Mutating a minibinder against a DUF2203 domain-containing protein

A phenylalanine in an arginine-rich loop marks this site on the target, a DUF2203 domain-containing protein. All structures and binding outcomes here are computed, not measured.

Target sequence: MRSSKDRVLRDSDRSPLAGTGVEVGPGAGVGRSTPLRKTGPVPHTGAVFTLAQARHLVATLQPRIGELIRLRADLAELRADLADGGLSPLGGLAEIKGLEARLHGVVDELHEHDIQVKGIAPVLLDFPGERAGRPVLWCWLEGDTDVRWYHRVECGFAGRRPV

Starting binder, 81 residues: SEEFPPRRIFFEFPDGGEFEFDDDRFFFVDAFDDPRFVRAVRQFLNFLPESNDDDTPLTPEELRRIFRRFFRRRRRRRRAR

The predicted pose of the binder on its target:
Amino acid sequence: MRSSKDRVLRDSDRSPLAGTGVEVGPGAGVGRSTPLRKTGPVPHTGAVFTLAQARHLVATLQPRIGELIRLRADLAELRADLADGGLSPLGGLAEIKGLEARLHGVVDELHEHDIQVKGIAPVLLDFPGERAGRPVLWCWLEGDTDVRWYHRVECGFAGRRPV
Amino acid sequence: SEEFPPRRIFFEFPDGGEFEFDDDRFFFVDAFDDPRFVRAVRQFLNFLPESNDDDTPLTPEELRRIFRRFFRRRRRRRRAR
Repeated sequence: MRSSKDRVLRDSDRSPLAGTGVEVGPGAGVGRSTPLRKTGPVPHTGAVFTLAQARHLVATLQPRIGELIRLRADLAELRADLADGGLSPLGGLAEIKGLEARLHGVVDELHEHDIQVKGIAPVLLDFPGERAGRPVLWCWLEGDTDVRWYHRVECGFAGRRPV
Repeated sequence: SEEFPPRRIFFEFPDGGEFEFDDDRFFFVDAFDDPRFVRAVRQFLNFLPESNDDDTPLTPEELRRIFRRFFRRRRRRRRAR
């Protein structure tokens, strides 16, 4: 398993020097509307969930996942309003920063449960697990009624299989 | 150990939205500002085939072919109405 130091996207906005191929720095991304939003590499905590534990946790955390989705929608609306020539840029920017902070707070809370948040639009959650003696990730994608998929750590989402 | 940068596969939807399929560990959706685009990404992710027993990772070209097939299928469903 490859080990890397995790970086939170909030910090990487100030240090684009180690970009992974898409950057918002000078000369890059000109003509692109919005930079790719990453929360940074997801921490590998060593935690291991059974399928039943992953299912239970997803069910328990539905209110928080719903809040993540609502914050995503609110942020999108506010940015659209400001892109149309917002009336209060200083107030508008403060509100964007507030929504971003709350959104990152929900992501951090999910990480505290040893969940790997792989995306927020759509929401994609991975739960470290083990199957037949091999490390896997149980997968939940926004809209799934339950955890019904897994993939080997090295294969990614595209290599997922039904449980 | 030190590795090469993660491979990045970009998909561009007809409405201009972009989707990045990052190295196996995380990915994000650019332009989550549009709920229709977020839904389209969800539908595409659910369109991806199950991994087979030989577990060879899909190449970027295979993913692009699947994406084009998904887009063609979406067009047909709209017309069949």

At the start, binder Leu45 and Leu48 rest against that phenylalanine, target Phe157, while binder acids pair with target Lys38, Arg152 and Arg161. Each trial mutates the incumbent, the best design so far, and is compared with it.

Trial 1, p.Glu50Arg, comes out behind in the prediction. Binder loop residue Glu50 lies against target Trp149 and Pro162; with arginine, no reliable pose emerges. A positive charge may suit this arginine-rich neighbourhood poorly.

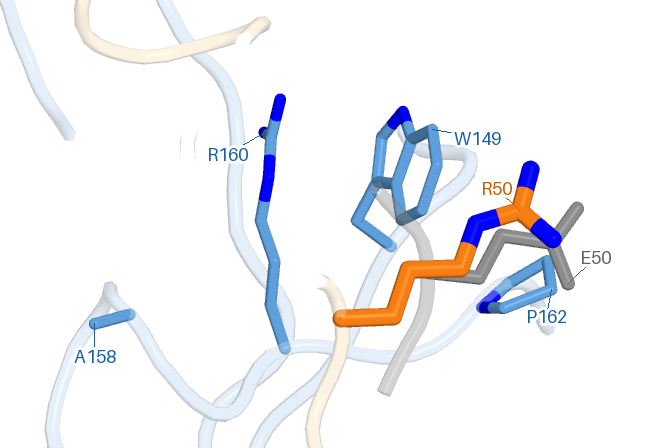
Mutation p.Glu50Arg near target Trp149 and Pro162, with the old side chain gray, the new one orange and target residues blue. Only one of the repeated predictions is pictured each time, with dashes for its possible hydrogen bonds; a bond that most other predictions lack is treated as absent in the text.

Trial 2, p.Glu20Gln + p.Val29Ile, leaves predicted affinity about level. These strand mutations give up a salt bridge to target Lys38 and packing on Ala121, respectively. The binder shifts, and new contacts, including its Phe4 against target Glu154, may compensate. The incumbent stays.

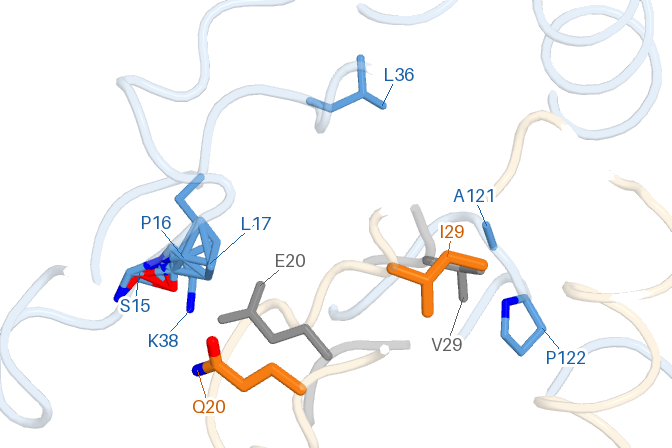
Mutations p.Glu20Gln + p.Val29Ile with target Pro16, Lys38 and Ala121.

Trial 3, p.Asp24Ser + p.Phe27Glu, is predicted to be harmful. Binder Asp24, in a loop, and Phe27, in the third strand, only graze the target around Lys118. Such light contacts do not explain why the variant's placement becomes uncertain.

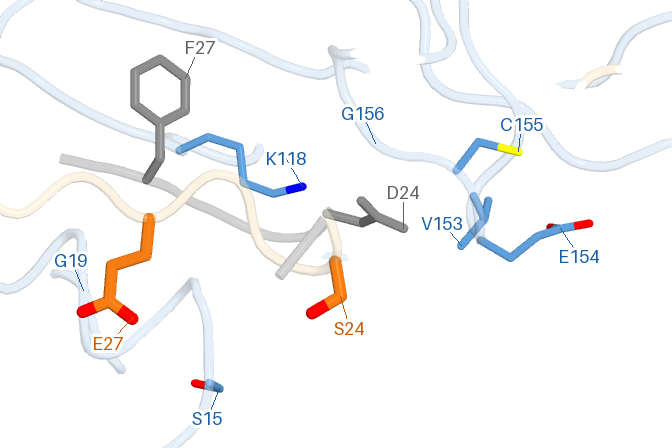
Mutations p.Asp24Ser + p.Phe27Glu with target Lys118 and Val153.

In trial 4, p.Asp22Ala + p.Asp53Tyr, the modelled interface deteriorates. Binder loop residues Asp22 and Asp53 respectively pair with target Lys38 and brush Arg161. The variant lacks a dependable pose; losing the salt bridge could matter, but neither mutation is isolated.

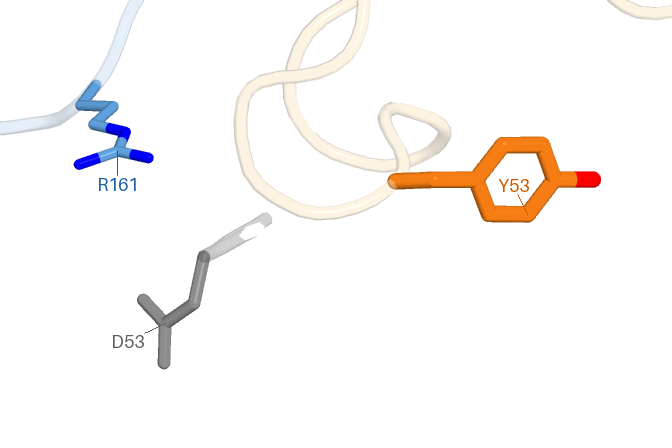
Mutation p.Asp53Tyr overlaid on the earlier pose beside target Arg161.

With trial 5, p.Glu20Pro, predicted affinity is much lower. Binder Glu20 forms a salt bridge with target Lys38, yet trial 2 tolerates its loss. Proline, which lacks a backbone NH, may disrupt the second strand, which would explain why no convincing complex appears.

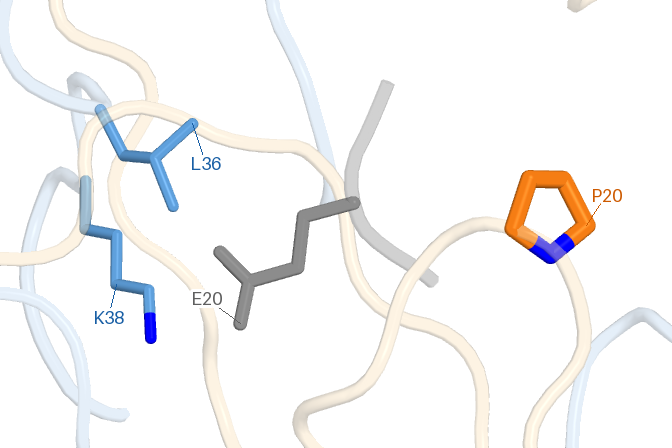
Mutation p.Glu20Pro overlaid on the earlier pose near target Leu36 and Lys38.

Trial 6, p.Asp23Gly, comes out far ahead in the prediction and becomes the incumbent. Binder Asp23 has no stable contact, whereas Gly23 hydrogen-bonds backbone to backbone with target Phe157 and Ala158. Small, flexible glycine probably lets the loop approach closely. As the pose shifts, binder Asp24 gains a salt bridge to target Lys118, although it also nears the like-charged Asp126. Binder Arg8 escapes the positive charge of target Lys38, while binder Glu20 and Phe21 lose their contacts with Lys38 and Ala158.

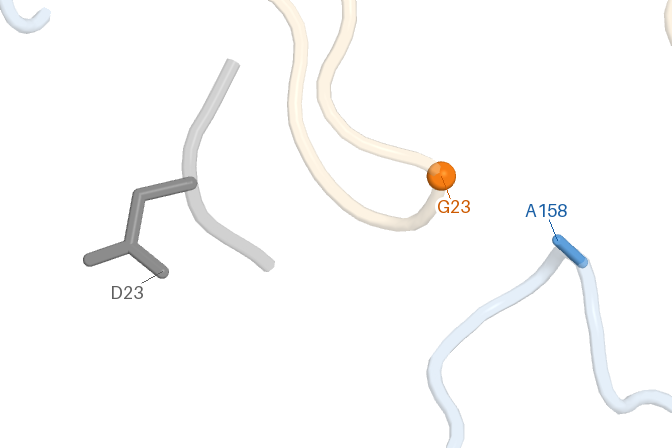
Mutation p.Asp23Gly beside target Ala158, with the old binder overlaid on the new pose.

Trial 7, p.Arg8Lys + p.Leu48Lys, is predicted to be very harmful. Binder Arg8 hydrogen-bonds to the backbone of target Asp13, and Leu48, also in a loop, covers target Phe157 and Ala158. The variant cannot be placed reliably. Charge on that nonpolar patch is a plausible cause, though either mutation could contribute.

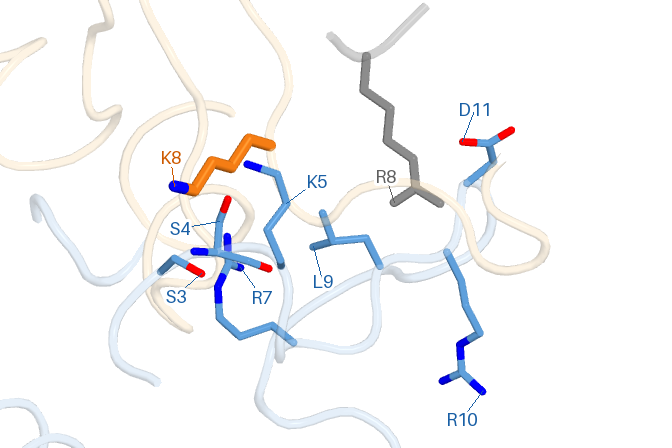
Mutation p.Arg8Lys overlaid on the earlier pose near target Arg7, Arg10 and Asp11.

For trial 8, p.Phe27Asn + p.Asp55Ser, predicted affinity is lower. Binder loop residue Asp55 forms salt bridges with target Arg134, Arg152 and Arg161; neutral serine merely skims Arg152. Binder position 27 goes from no lasting contact to grazing target Glu23. Lost charge pairing may explain part of the decline.

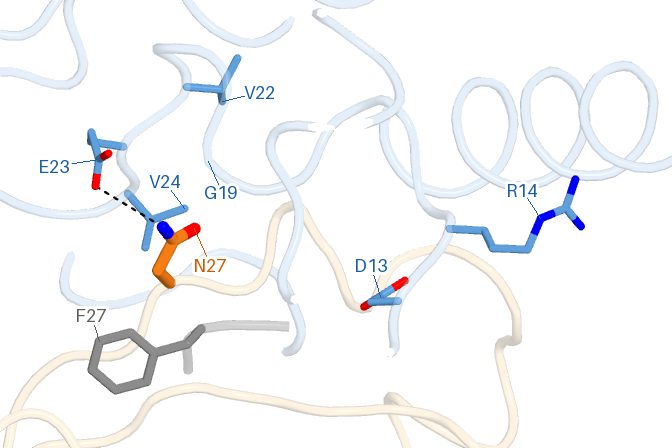
Mutation p.Phe27Asn with target Val22, Glu23 and Val24.

Trial 9, p.Asp24Ser, falls behind in the prediction. Binder Asp24 pairs with target Lys118, lies against Gly156 and hydrogen-bonds to the Phe157 backbone. Serine keeps only glancing contacts, suggesting that the carboxylate's interactions outweigh any repulsion from target Asp126.

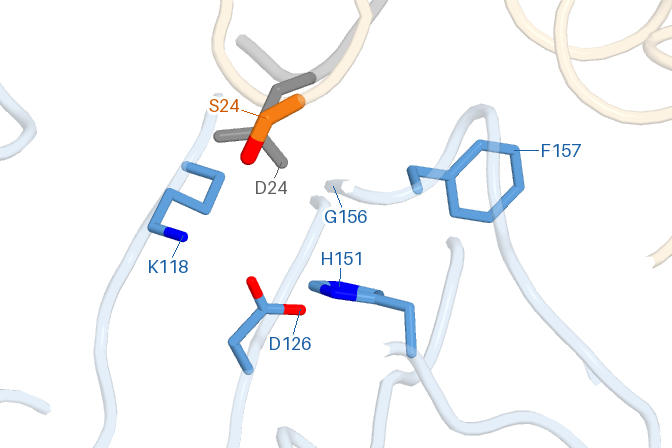
Mutation p.Asp24Ser with target Lys118, Asp126, Gly156 and Phe157.

Trial 10, p.Phe26Tyr, is predicted to be harmless, without clear benefit. This binder loop position keeps its backbone bond to target Lys118 and its packing on Gly119 and Pro122. Tyrosine also reaches Leu124 and hydrogen-bonds to the Pro122 backbone. Binder Asp55 loses target Arg134, perhaps offsetting those gains, and the mutation is not kept.

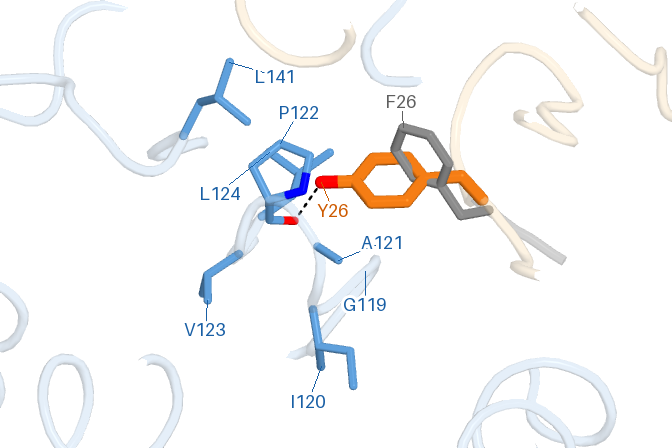
Mutation p.Phe26Tyr near target Gly119, Pro122 and Leu124, with the old binder overlaid on the new pose.

In trial 11, p.Glu12Gln + p.Leu45Glu, the modelled interface deteriorates sharply. Binder strand residue Glu12 has no regular target partner, but Leu45, in the first helix, sits against target Leu141 and Phe157. No trustworthy pose remains, possibly because burying a carboxylate there is costly, although the pair leaves the cause unresolved.

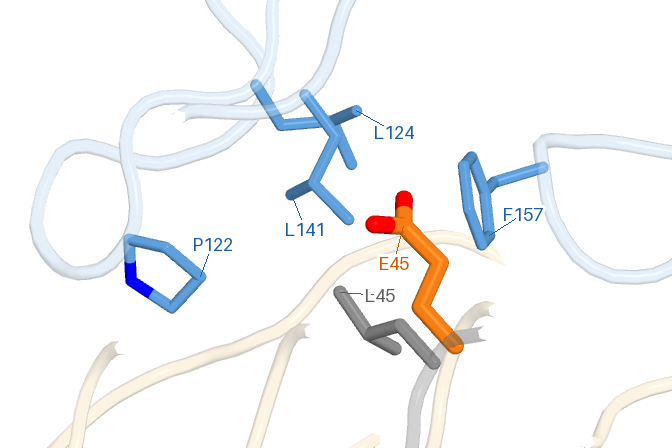
Mutation p.Leu45Glu overlaid on the earlier pose near target Leu141 and Phe157.

Trial 12, p.Gly23Gln + p.Glu50Trp, comes out far behind in the prediction. Glutamine may crowd the binder loop's approach to target Phe157 and Ala158, and tryptophan may be too bulky where Glu50 meets target Trp149 and Pro162. With the variant's pose uncertain, both remain conjectures.

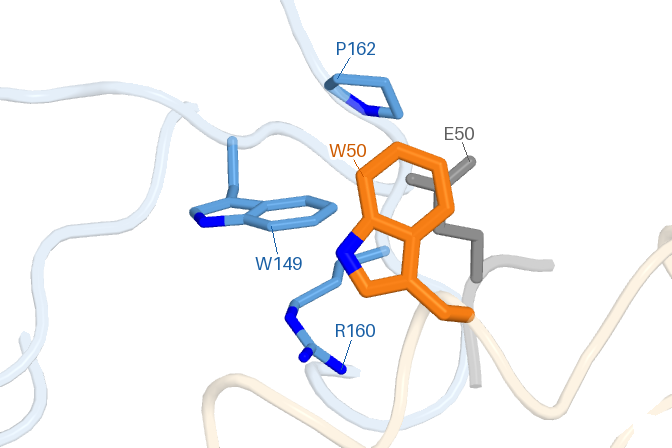
Mutation p.Glu50Trp overlaid on the earlier pose near target Trp149 and Pro162.

Trial 13, p.Phe27Val, lowers predicted affinity. Binder Phe27 has no persistent target contact, and valine only brushes target Glu23 in a shifted pose. The contacts do not explain the loss; the ring may support the binder's own structure.

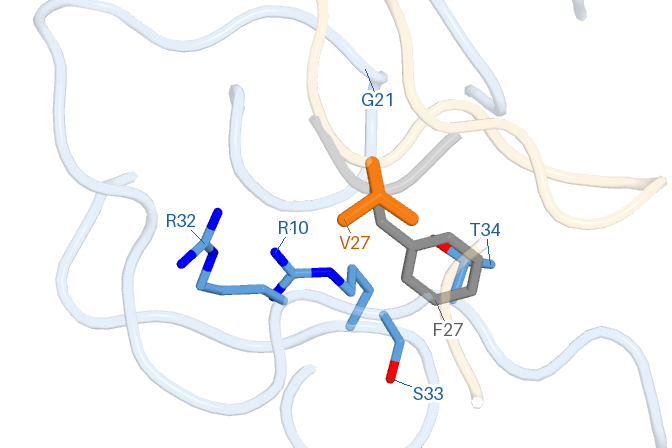
Mutation p.Phe27Val near target Arg32, Ser33 and Thr34, with the old binder overlaid on the new pose.

Trial 14, p.Leu48Arg, is predicted to be severely harmful. Binder Leu48 packs against target Phe157 and Ala158, whereas arginine yields no credible placement. This single mutation supports the inference from trial 7 that the patch suits a nonpolar side chain over a long cationic one.

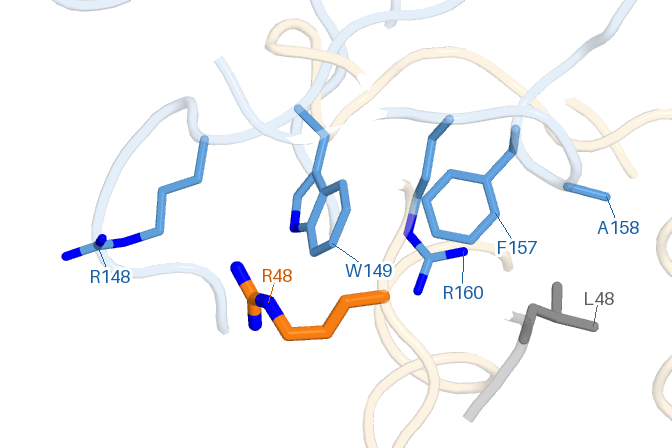
Mutation p.Leu48Arg overlaid on the earlier pose near target Phe157, Ala158 and Arg160.

With trial 15, p.Phe26Tyr + p.Phe27Gly, the modelled interface deteriorates. Binder Tyr26 again reaches target Leu124 and the Pro122 backbone, while position 27 has no firm contact before or after. Since tyrosine alone is neutral, glycine is the likely liability, perhaps because it loosens the strand.

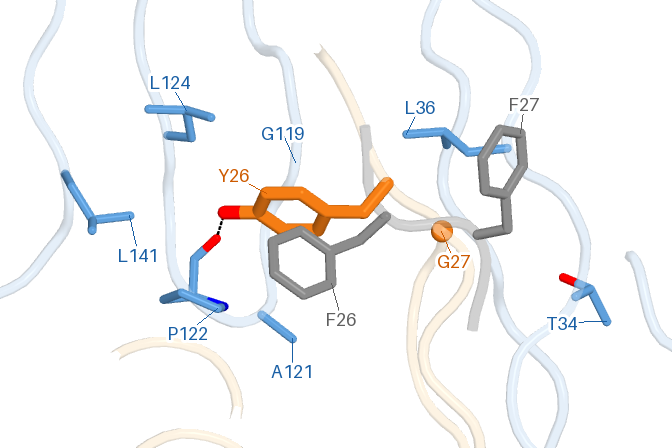
Mutations p.Phe26Tyr + p.Phe27Gly with target Ala121, Pro122 and Leu124.

In trial 16, p.Arg25Glu + p.Phe26Val, the modelled interface improves, and both mutations join the incumbent. Binder Arg25 lies against target Lys118; glutamate keeps that contact and adds a salt bridge to Lys38. Binder Val26 retains the backbone bond to Lys118 but gives up packing on target Gly119 and Pro122, and binder Leu45 now reaches Pro122. An acid plausibly suits these lysines, but neither loop mutation can take sole credit.

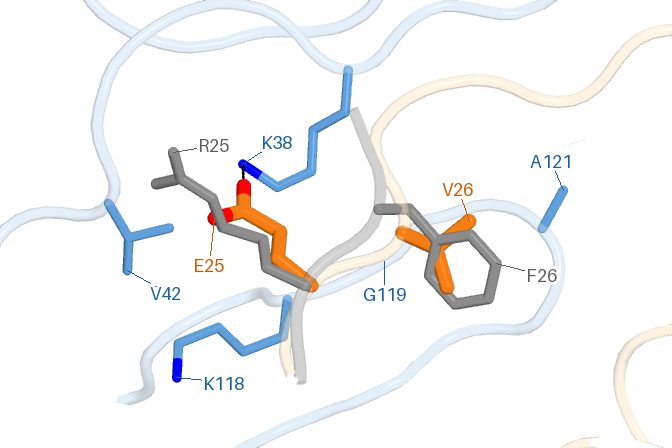
Mutations p.Arg25Glu + p.Phe26Val near target Lys38 and Lys118, with the old binder overlaid on the new pose.

Trial 17, p.Ala31Ser, comes out about even in the prediction and is not kept. Binder loop residue Ala31 skims target Ser33 and Thr34, and serine skims only Ser33. In the shifted pose, binder Asp53 loses its salt bridge to target Arg161 at little apparent cost.

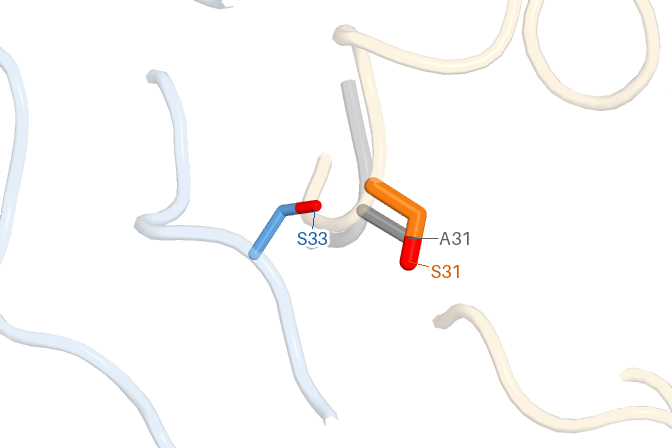
Mutation p.Ala31Ser beside target Ser33.

For trial 18, p.Arg42Phe + p.Leu45Phe, predicted affinity is far lower. Both original helix residues contact target Pro122 and Leu141, with Arg42 also reaching Glu142 and Leu45 reaching Phe157. The variant has no well-defined pose. Rigid rings may fit this surface poorly, though their separate effects are unknown.

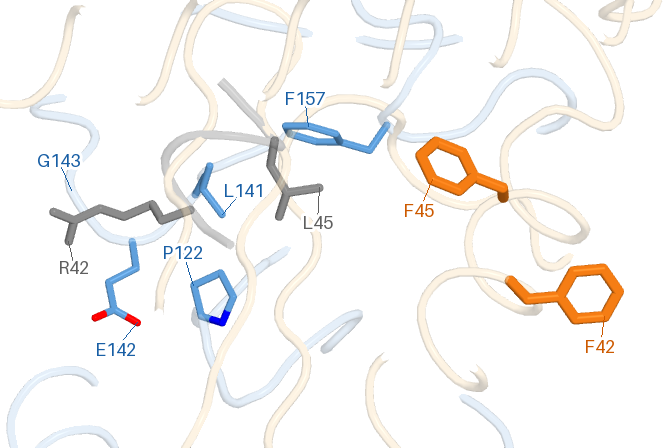
Mutations p.Arg42Phe + p.Leu45Phe overlaid on the earlier pose near target Pro122, Leu141, Glu142 and Phe157.

The best design overall carries p.Asp23Gly + p.Arg25Glu + p.Phe26Val. It comes out far ahead of the start in the prediction, with a confidently modelled interface.

Final sequence: SEEFPPRRIFFEFPDGGEFEFDGDEVFFVDAFDDPRFVRAVRQFLNFLPESNDDDTPLTPEELRRIFRRFFRRRRRRRRAR

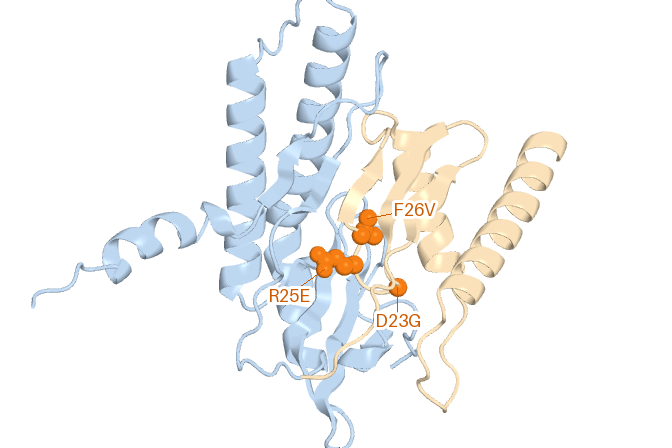
The final complex, with the target pale blue, the binder pale orange and side chains that differ from the start as orange spheres.

Against this target, the predictions favor a close-fitting, acidic binder loop: Gly23 for backbone bonds to target Phe157 and Ala158, Asp24 facing Lys118, and Glu25, tested only alongside Val26, facing Lys38. Binder position 26 bonds through its backbone and need not be aromatic. They also favor leucines at binder positions 45 and 48 around target Phe157, and retaining Phe27 and Glu50. Binder Asp55 pairs with target Arg152 and Arg161, while binder Phe32, Val38 and Val41 add nonpolar packing, though none of these is tested alone.

The predictions argue against arginine at binder positions 48 or 50, proline at 20, serine at 24 and smaller residues at 27. On the weaker evidence of paired mutations, they also discourage an acid at 45 and aromatic rings at both 42 and 45.